# Side-chain swaps in a minibinder against [ribosomal protein bS18]-alanine N-acetyltransferase

The target was [ribosomal protein bS18]-alanine N-acetyltransferase from Neisseriaceae.

Target sequence: MKTNRLAQPNDLADLQRIDTQSNPSAWTAAHFEAACTSPHDTVLVLQQQQHIVAFIVWQTVCDEMELHLIATDTAYRQQGCASALIEHMLHVAHQQNIARIFLEVRQSNHAAQQLYAKHGFVHIATRKNYYSNGENAWIMERLC

Starting binder: SLEELLKRLVRELREAIYELARERGVDKPDDLDVVRAAQERVKERNPDADPEALEEVFEAAKERAERRPR

Computed backbone of the complex, before any changes:
């Protein structure tokens, strides 16, 4: 059974391990530490037994949210981990009367785009050459 | 009200970031230099805004810019 909880300082190494598995622009330890201490950020981990298997980071300012990072341990993919984390973020958004949520996703990341579309995100713009390899980003928005 | 001000500032800052990105022909609207220029534009357009409200909105944007994927 998988459960979620806020990240704690001793989770940082696991967050970095998971992030570097799939993220060409992986966050540093300093980025994760800042996210865990900022009043604007939420870092939520999904845990199975004693193991962190996925995490999500979002920022909240007033009535808007931005999804900054989401990653699932490659050993635990295709088990609904990312969807569970997004559903929790949406639940929090509802409780906080959030009006809209934004995110950016690589144009080539079709799996993530489909995941976000399943959760009501809509492609609203494309940012050319957004990523370091020259790849475009889709900007997606969910109205709440 | 403070809540209405914060909502406006958040939207104005997001728009200013994209405006400056377009003006500069940029690939990276959330570059820290772009974000700083957008913050100045929002301050200029809101001279009577509560400094604490400006700082809260600006700090969140700075935090995101520092973590933006490269």
């Amino acid at each position: 059974m998988k459960t979620n909880r806020l990240a704690q300082p001793n989770d940082l190494a696991d967050l970095q391990r998971i992030d570097t598995q799939s993220n060409p622009s992986a966050w540093t330890a300093a980025h994760f530490e800042a996210a865990c201490t900022s009043p604007h950020d939420t870092v939520l981990v999904l845990q199975q037994q004693q193991h962190i298997v996925a995490f999500i980071v979002w920022q909240t300012v007033c009535d808007e949210m931005e999804l900054h990072l989401i990653a699932t341990d490659t050993a635990y993919r295709q088990q609904g981990c990312a969807s569970a984390l997004i559903e929790h973020m949406l639940h929090v958004a509802h409780q906080q009367n959030i009006a809209r949520i934004f995110l950016e996703v690589r144009q080539s990341n079709h799996a993530a785009q489909q995941l976000y579309a399943k959760h009501g995100f809509v492609h609203i713009a494309t940012r050319k050459n957004y990523y370091s390899n020259g790849e475009n980003a889709w900007i997606m928005e969910r109205l709440c | 009200s403070l809540e209405e001000l914060l909502k406006r500032l958040v939207r104005e800052l997001r728009e200013a970031i994209y405006e400056l990105a377009r003006e500069r022909g940029v690939d990276k609207p959330d570059d820290l230099d772009v974000v700083r220029a957008a913050q100045e534009r929002v301050k200029e357009r809101n001279p009577d805004a509560d400094p604490e409200a400006l700082e809260e909105v600006f700090e969140a944007a700075k935090e995101r810019a520092e973590r933006r994927p490269r």

All structures and changes in binding described here were predicted by computation, not measured.

## A60F and R64F

In the starting binder, the first incumbent, A60 in helix 3 lay against target H40 and V61, while R64 formed salt bridges with target E66 and E104. Swapping both for phenylalanine was strongly disfavored by the calculation. The variant could not be placed reliably, perhaps because the rings crowded the helix face.

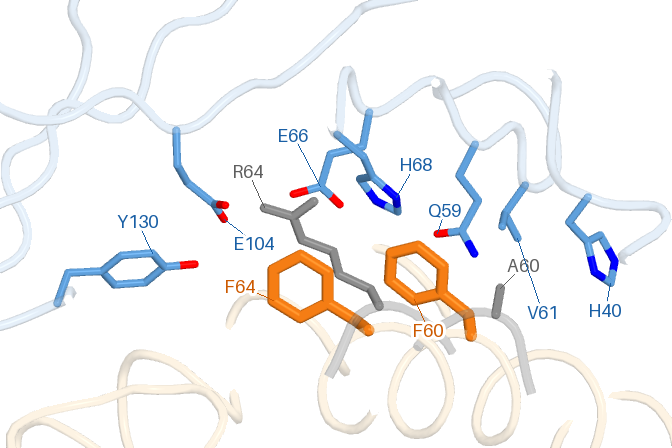
Binder swaps A60F and R64F (old side chains gray, new orange) with target H40, V61, E66 and E104 (blue). Here and below, any dashes link polar atoms that lie close in one sampled model; the text goes by what most predictions agree on, which may be fewer bonds.

## A60S and R68K

Binder A60 also hydrogen-bonded through its backbone to target Q59, while R68, in the binder's tail, grazed target Y130. This variant was a poorer predicted binder and was dropped. Its pose was too uncertain for contacts to explain the result.

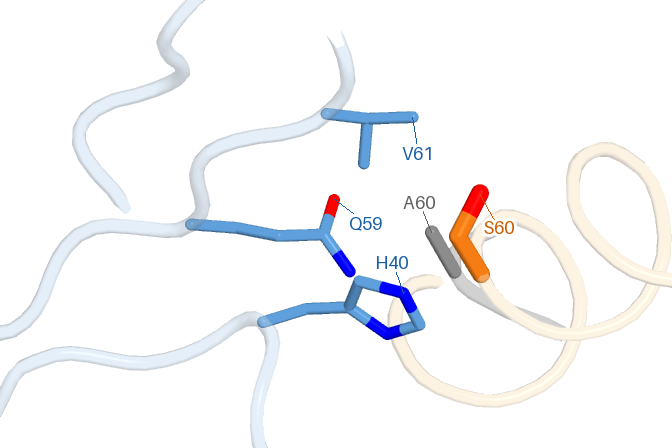
Binder A60S with target H40, Q59 and V61.

## D27Q and E66F

Binder D27, ending helix 1, hydrogen-bonded to target N129, and the backbone of binder E66, ending helix 3, bonded to target H31. Computed binding went down sharply, so the starting design stayed. No dependable pose emerged, and neither swap could be singled out.

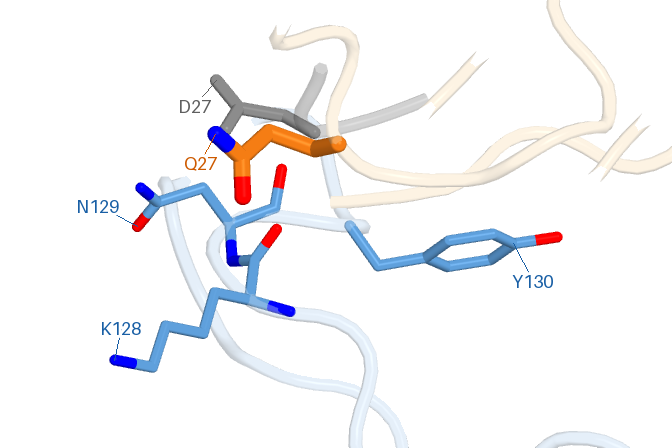
Binder D27Q in superposed models, with target K128, N129 and Y130.

## V26A, R68P and R70Q

Binder V26 in helix 1 had no lasting contact, R68 brushed target Y130, and terminal R70 made backbone hydrogen bonds to target S25 and S132. The variant was predicted to bind much more tightly and became the incumbent.

Binder P68 nestled against target S25, W27 and H31, with a backbone bond to W27. Binder Q70 hydrogen-bonded to target Y116 and the main chain of target I70 and E104, adding a backbone bond to target Y131. Binder A26 only skimmed target N129. Proline may have stiffened the tail while the glutamine amide anchored its end, although no swap was tested alone.

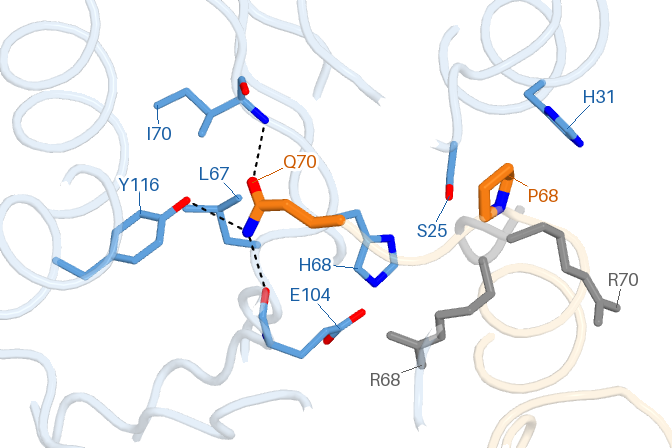
Binder R68P and R70Q in superposed models, with target S25, H31, I70, E104 and Y116.

## V10Q and R64A

Binder V10 in helix 1 rested on target V61 and E64; binder R64 lay against target H68 and paired with target E104. Computed binding went up, and both swaps were carried forward.

Binder Q10 kept valine's packing and added a hydrogen bond to target E64, whereas binder A64 made only glancing contacts. Elsewhere, binder Y18 settled onto target F102 and I139. The added bond or reduced crowding may have outweighed the lost salt bridge.

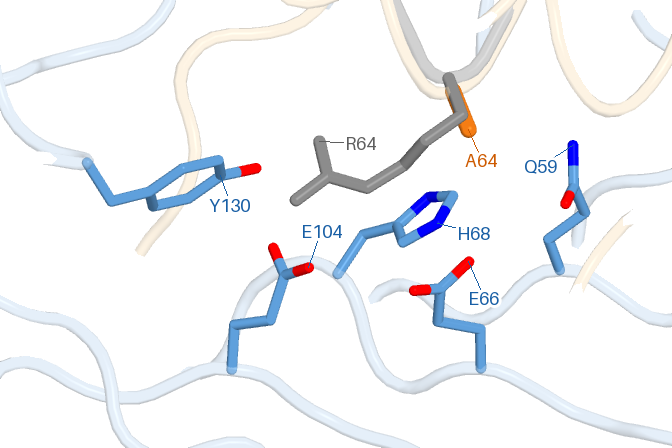
Binder R64A with target Q59, E66, H68 and E104.

## E56M and A60P

In helix 3, binder E56 hydrogen-bonded to target H40, and binder A60 sat against that histidine and target V61. Predicted binding was essentially unchanged, and the incumbent stayed. Binder M56 lost contact, while P60 reproduced alanine's interactions, suggesting that the glutamate's bond was dispensable and that a compact nonpolar residue fitted position 60.

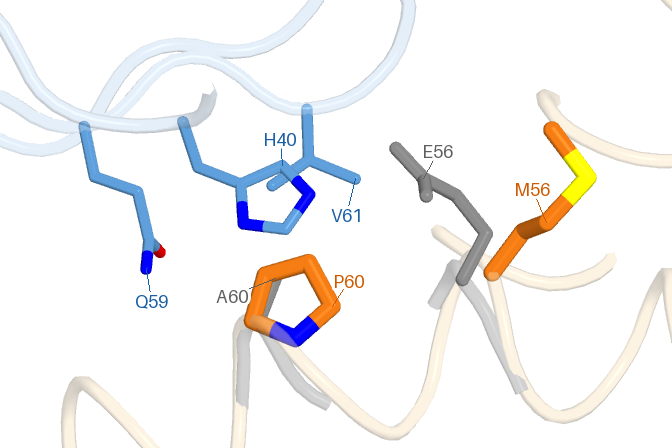
Binder E56M and A60P with target H40, Q59 and V61.

## E3R and Y18G

In helix 1, binder E3 had no regular partner, while Y18 leaned on target F102 and I139. The variant performed comparably in silico and was not adopted. Binder G18 merely brushed target R127, but binder R3 and K7 reached target C62. Either the aromatic packing mattered little or the new contacts compensated.

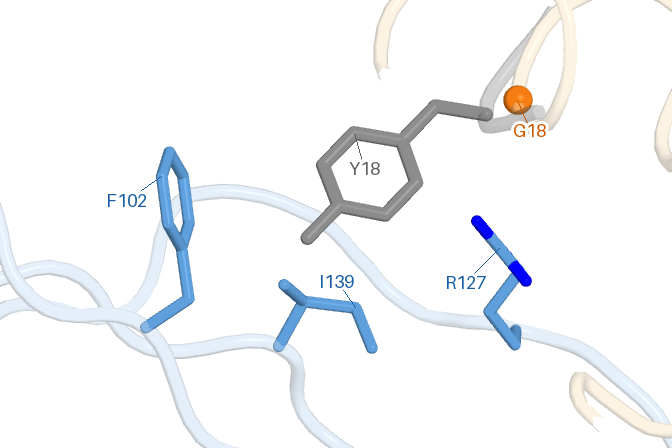
Binder Y18G with target F102, R127 and I139.

## R11N and P69V

Binder R11 in helix 1 paired with target D63, near the like-charged target R100; P69 in the binder's tail lay against target Y130 and Y131. The calculation disfavored the variant, which was discarded.

Binder N11 hydrogen-bonded to target R100, and V69 still met both tyrosines. However, binder Q70 traded its bonds to target E104 and Y116 for one to the target I70 backbone, hinting that proline had positioned its neighbor.

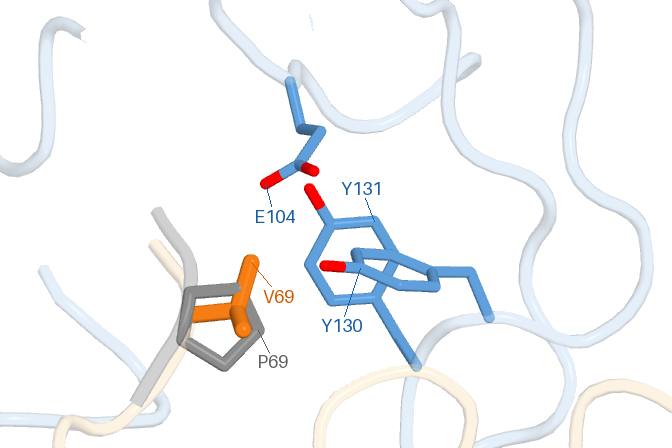
Binder P69V with target E104, Y130 and Y131.

## D27G and K28A

Where helix 1 ran into a loop, binder D27 now only grazed target N129, and K28 rested on target Y130. Computed binding held level, leaving the incumbent in place. Binder G27 remained marginal and A28 lost contact, so these side chains probably contributed little.

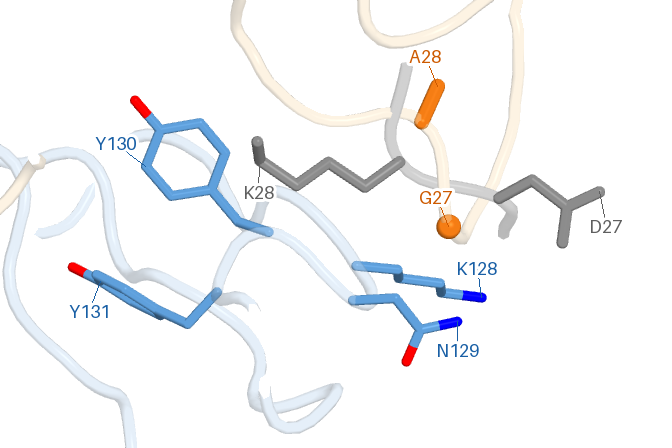
Binder D27G and K28A with target N129 and Y130.

## E63V and Q70E

Binder E63 in helix 3 hydrogen-bonded to target S38 and H40, and binder Q70 to target E104, Y116 and Y131. The variant was predicted to bind far more weakly and was set aside.

Binder V63 made no persistent contact, and E70 exchanged glutamine's bonds for a salt bridge with target R106. The new charge pair apparently could not offset hydrogen bonds lost at both sites.

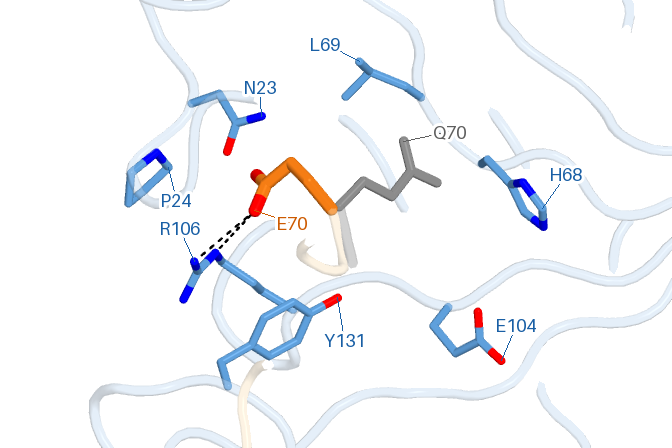
Binder Q70E with target N23, L69, E104 and R106.

## P68N and P69Q

The binder's tail prolines covered target S25, W27 and H31 (position 68) and target Y130 and Y131 (position 69). Their replacements underperformed in silico, so both prolines stayed. Binder N68 hydrogen-bonded to target Y130 instead, and Q69 found no stable partner. Flexible polar residues probably suited these aromatic surfaces less well than rigid, nonpolar rings.

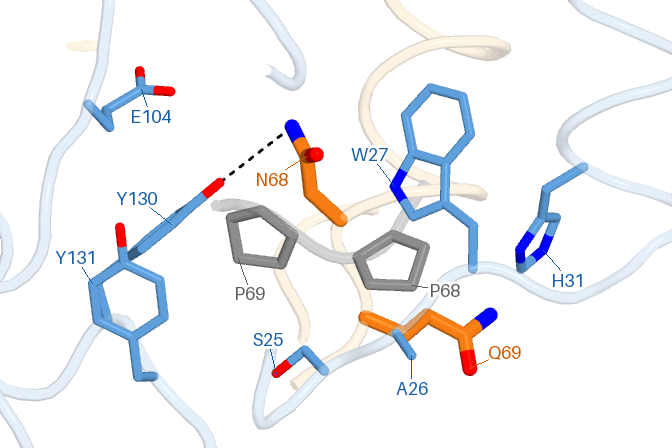
Binder P68N and P69Q with target S25, W27, H31, Y130 and Y131.

## A64V and E66Q

In helix 3, binder A64 lightly contacted target Q59, E66 and H68, and binder E66 made a backbone bond to target H31. The result, a much poorer predicted binder, was rejected.

Binder Q66 kept the backbone bond and V64 packed against target H68, while binder L6 and E56 lost their contacts. Valine, branched and less suited to helices than alanine, may have shifted the binder, but its effect was not isolated.

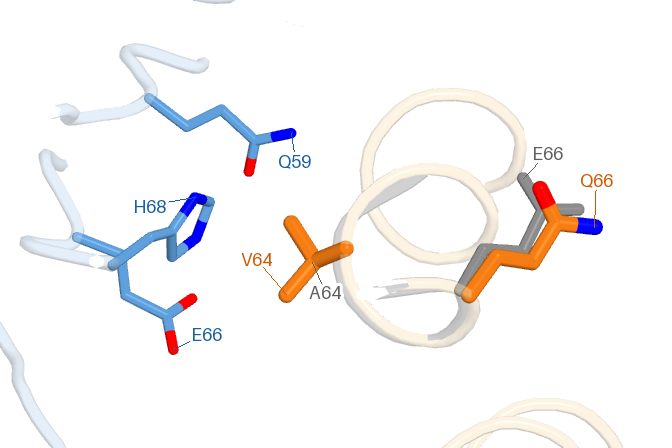
Binder A64V and E66Q with target Q59, E66 and H68.

## K28A, E55R and E66R

Binder K28 touched target Y130; in helix 3, E55 had no steady partner and binder E66 bonded to target H31. The calculation showed no real preference, and the incumbent was retained. Binder A28 and R55 lacked lasting contacts, while R66 preserved the bond. Because that bond used the backbone, it could plausibly survive a charge reversal.

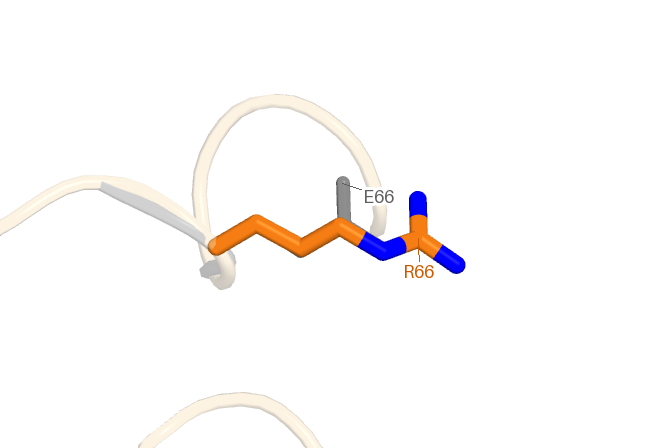
The binder's E66R swap, with no target residue near enough to show.

## L6M, R14Y and E63Q

In helix 1, binder L6 touched target C62, and R14 bridged target E64 and E66 while resting on F102. Binder E63 bonded to target S38 and H40. Computed binding went down, and the swaps were dropped.

Binder M6 and Y14 retained the packing, but the salt bridges vanished and Q63 made only faint contacts. Losing the charge facing the acidic pair, the helix 3 hydrogen bonds, or both was the likely cost.

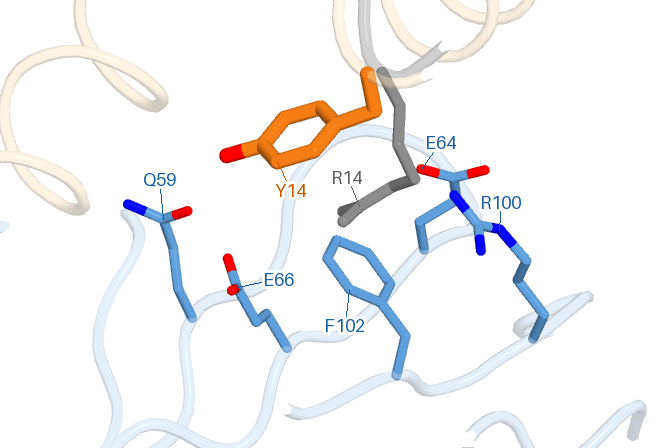
Binder R14Y with target E64, E66 and F102.

## K28S and Q70N

Binder K28 lay on target Y130, and Q70 hydrogen-bonded to target E104, Y116 and Y131. The variant was predicted to bind about as well as the incumbent, which stayed. Binder S28 lost contact; N70 kept the bonds to target E104 and Y131 but not Y116. A shorter amide therefore seemed sufficient.

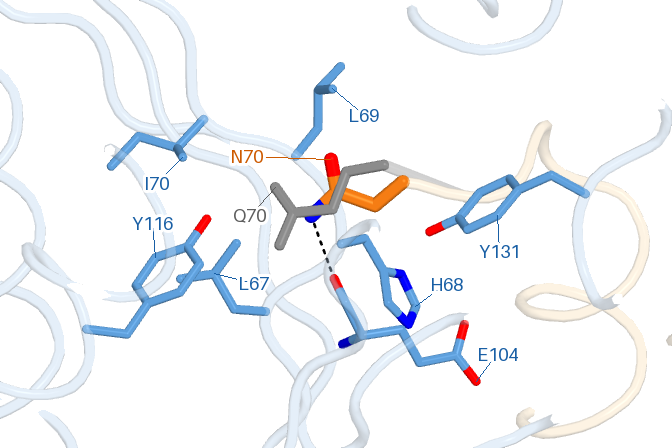
Binder Q70N with target H68, E104, Y116 and Y131.

## L6N and P69Y

Binder L6 packed against target C62, and P69 against target Y130 and Y131. This pair underperformed markedly in silico and was not kept. Binder N6 scarcely reached the cysteine, Y69 met only target Y130, and Q70 lost its bonds to target E104 and Y116. As with P69V, removing proline may have displaced the terminal residue.

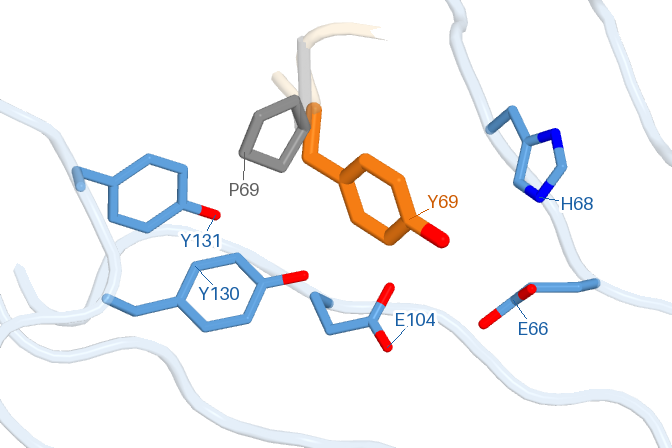
Binder P69Y with target E104, Y130 and Y131.

## D31P and E59D

Binder D31, beginning helix 2, formed a salt bridge with target R127 and a hydrogen bond with target Y130; binder E59 in helix 3 skimmed target H40. The variant was favored by the calculation and became the incumbent.

Binder P31 and D59 made only light contacts, though binder G25 gained a backbone bond to target N129. The contacts did not readily explain the gain; proline, often well accommodated at a helix start, may have steadied the preceding loop.

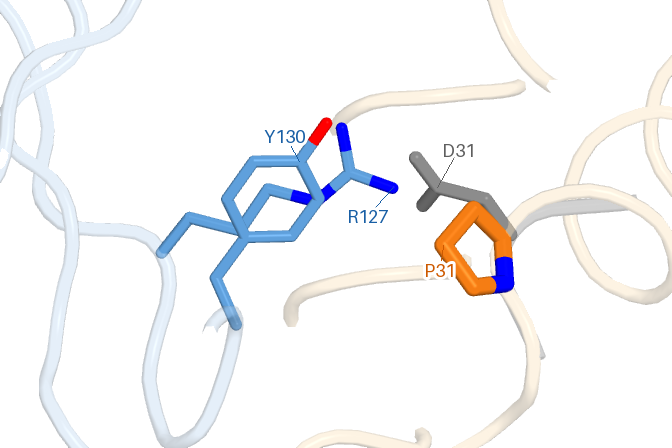
Binder D31P with target R127 and Y130.

## R11E and A21E

In helix 1, binder R11 now only brushed target E64 and R100, and A21 rested on target R127. The variant was predicted to bind more weakly and was discarded. Binder E21 gained a salt bridge with target R127, but E11 sat near target E64, and binder R14 lost its bridge to target E66. Repulsion at this acidic patch may have outweighed the new pairing.

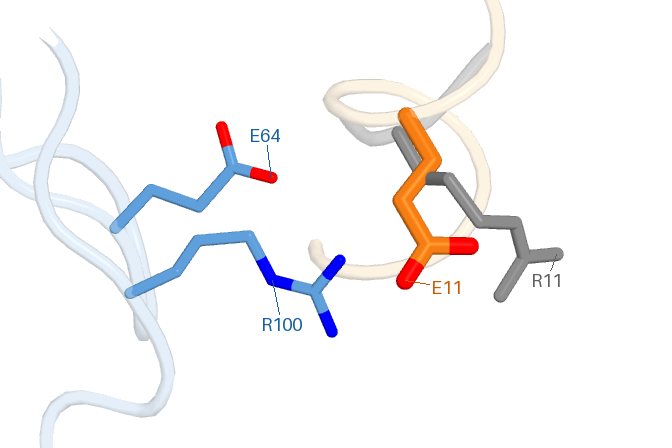
Binder R11E with target E64 and R100.

## Y18I, A60Y and Q70R

Binder Y18 contacted target F102 and I139, A60 met target H40 and Q59, and Q70 bonded to target E104, Y116 and Y131. The calculation disfavored the combination, and the incumbent stood.

Binder I18 moved to target I124, and Y60 hydrogen-bonded to target H40 but lost the backbone bond to target Q59. Binder R70 added bonds to the main chain of target L67 and H68 while losing target Y116. The larger residues may have strained the fit despite their extra contacts, but no single cause could be assigned.

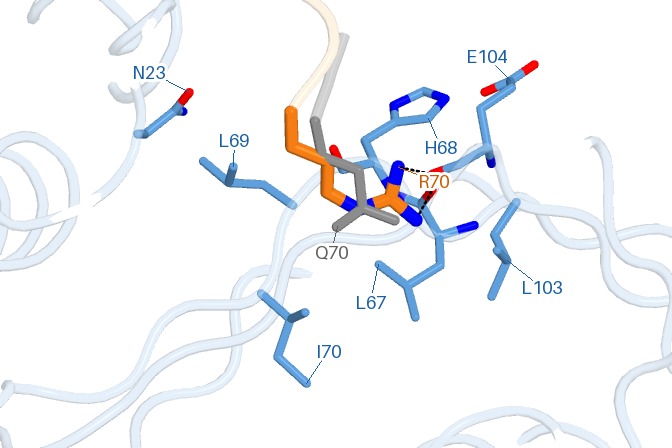
Binder Q70R with target L67, H68, L69 and E104.

## V10Q, V26A, D31P, E59D, R64A, R68P and R70Q combined

The best design carried these seven swaps and was predicted to bind far more tightly than the starting binder, with a confidently modelled interface.

Final binder: SLEELLKRLQRELREAIYELARERGADKPDPLDVVRAAQERVKERNPDADPEALEEVFDAAKEAAERPPQ

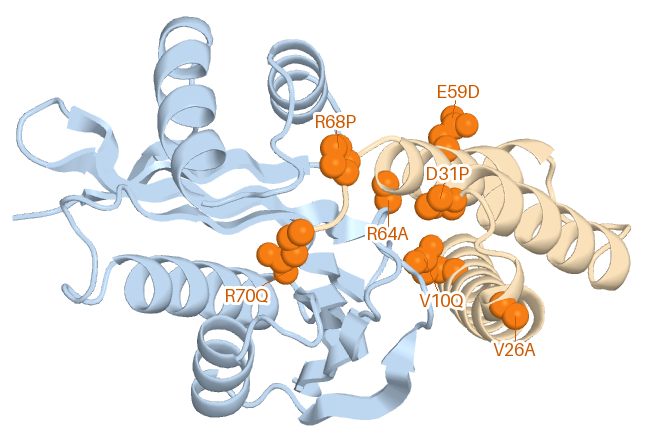
The final complex, with the target pale blue, the binder pale orange and side chains differing from the start as orange spheres.

The predictions favored a tail with prolines at binder positions 68 and 69, against target W27, H31, Y130 and Y131, followed by a neutral amide at 70 reaching the target E104 backbone. In helix 1, they favored arginine at 14 facing target E64 and E66, with glutamine at 10 alongside and leucine at 6 on target C62. In helix 3, they favored glutamate at 63 for target S38 and H40, alanine or proline at 60, and alanine at 64. Proline at binder position 31 accompanied a further gain, while the side chains at 18, 28 and 56 appeared replaceable.

The predictions argued against removing the tail prolines, placing a charge at binder position 70, using aromatics at 60 or bulk at 64, neutralizing 14 or 63, and setting an acid beside target E64. Because every variant combined swaps, these preferences for individual positions remain inferences.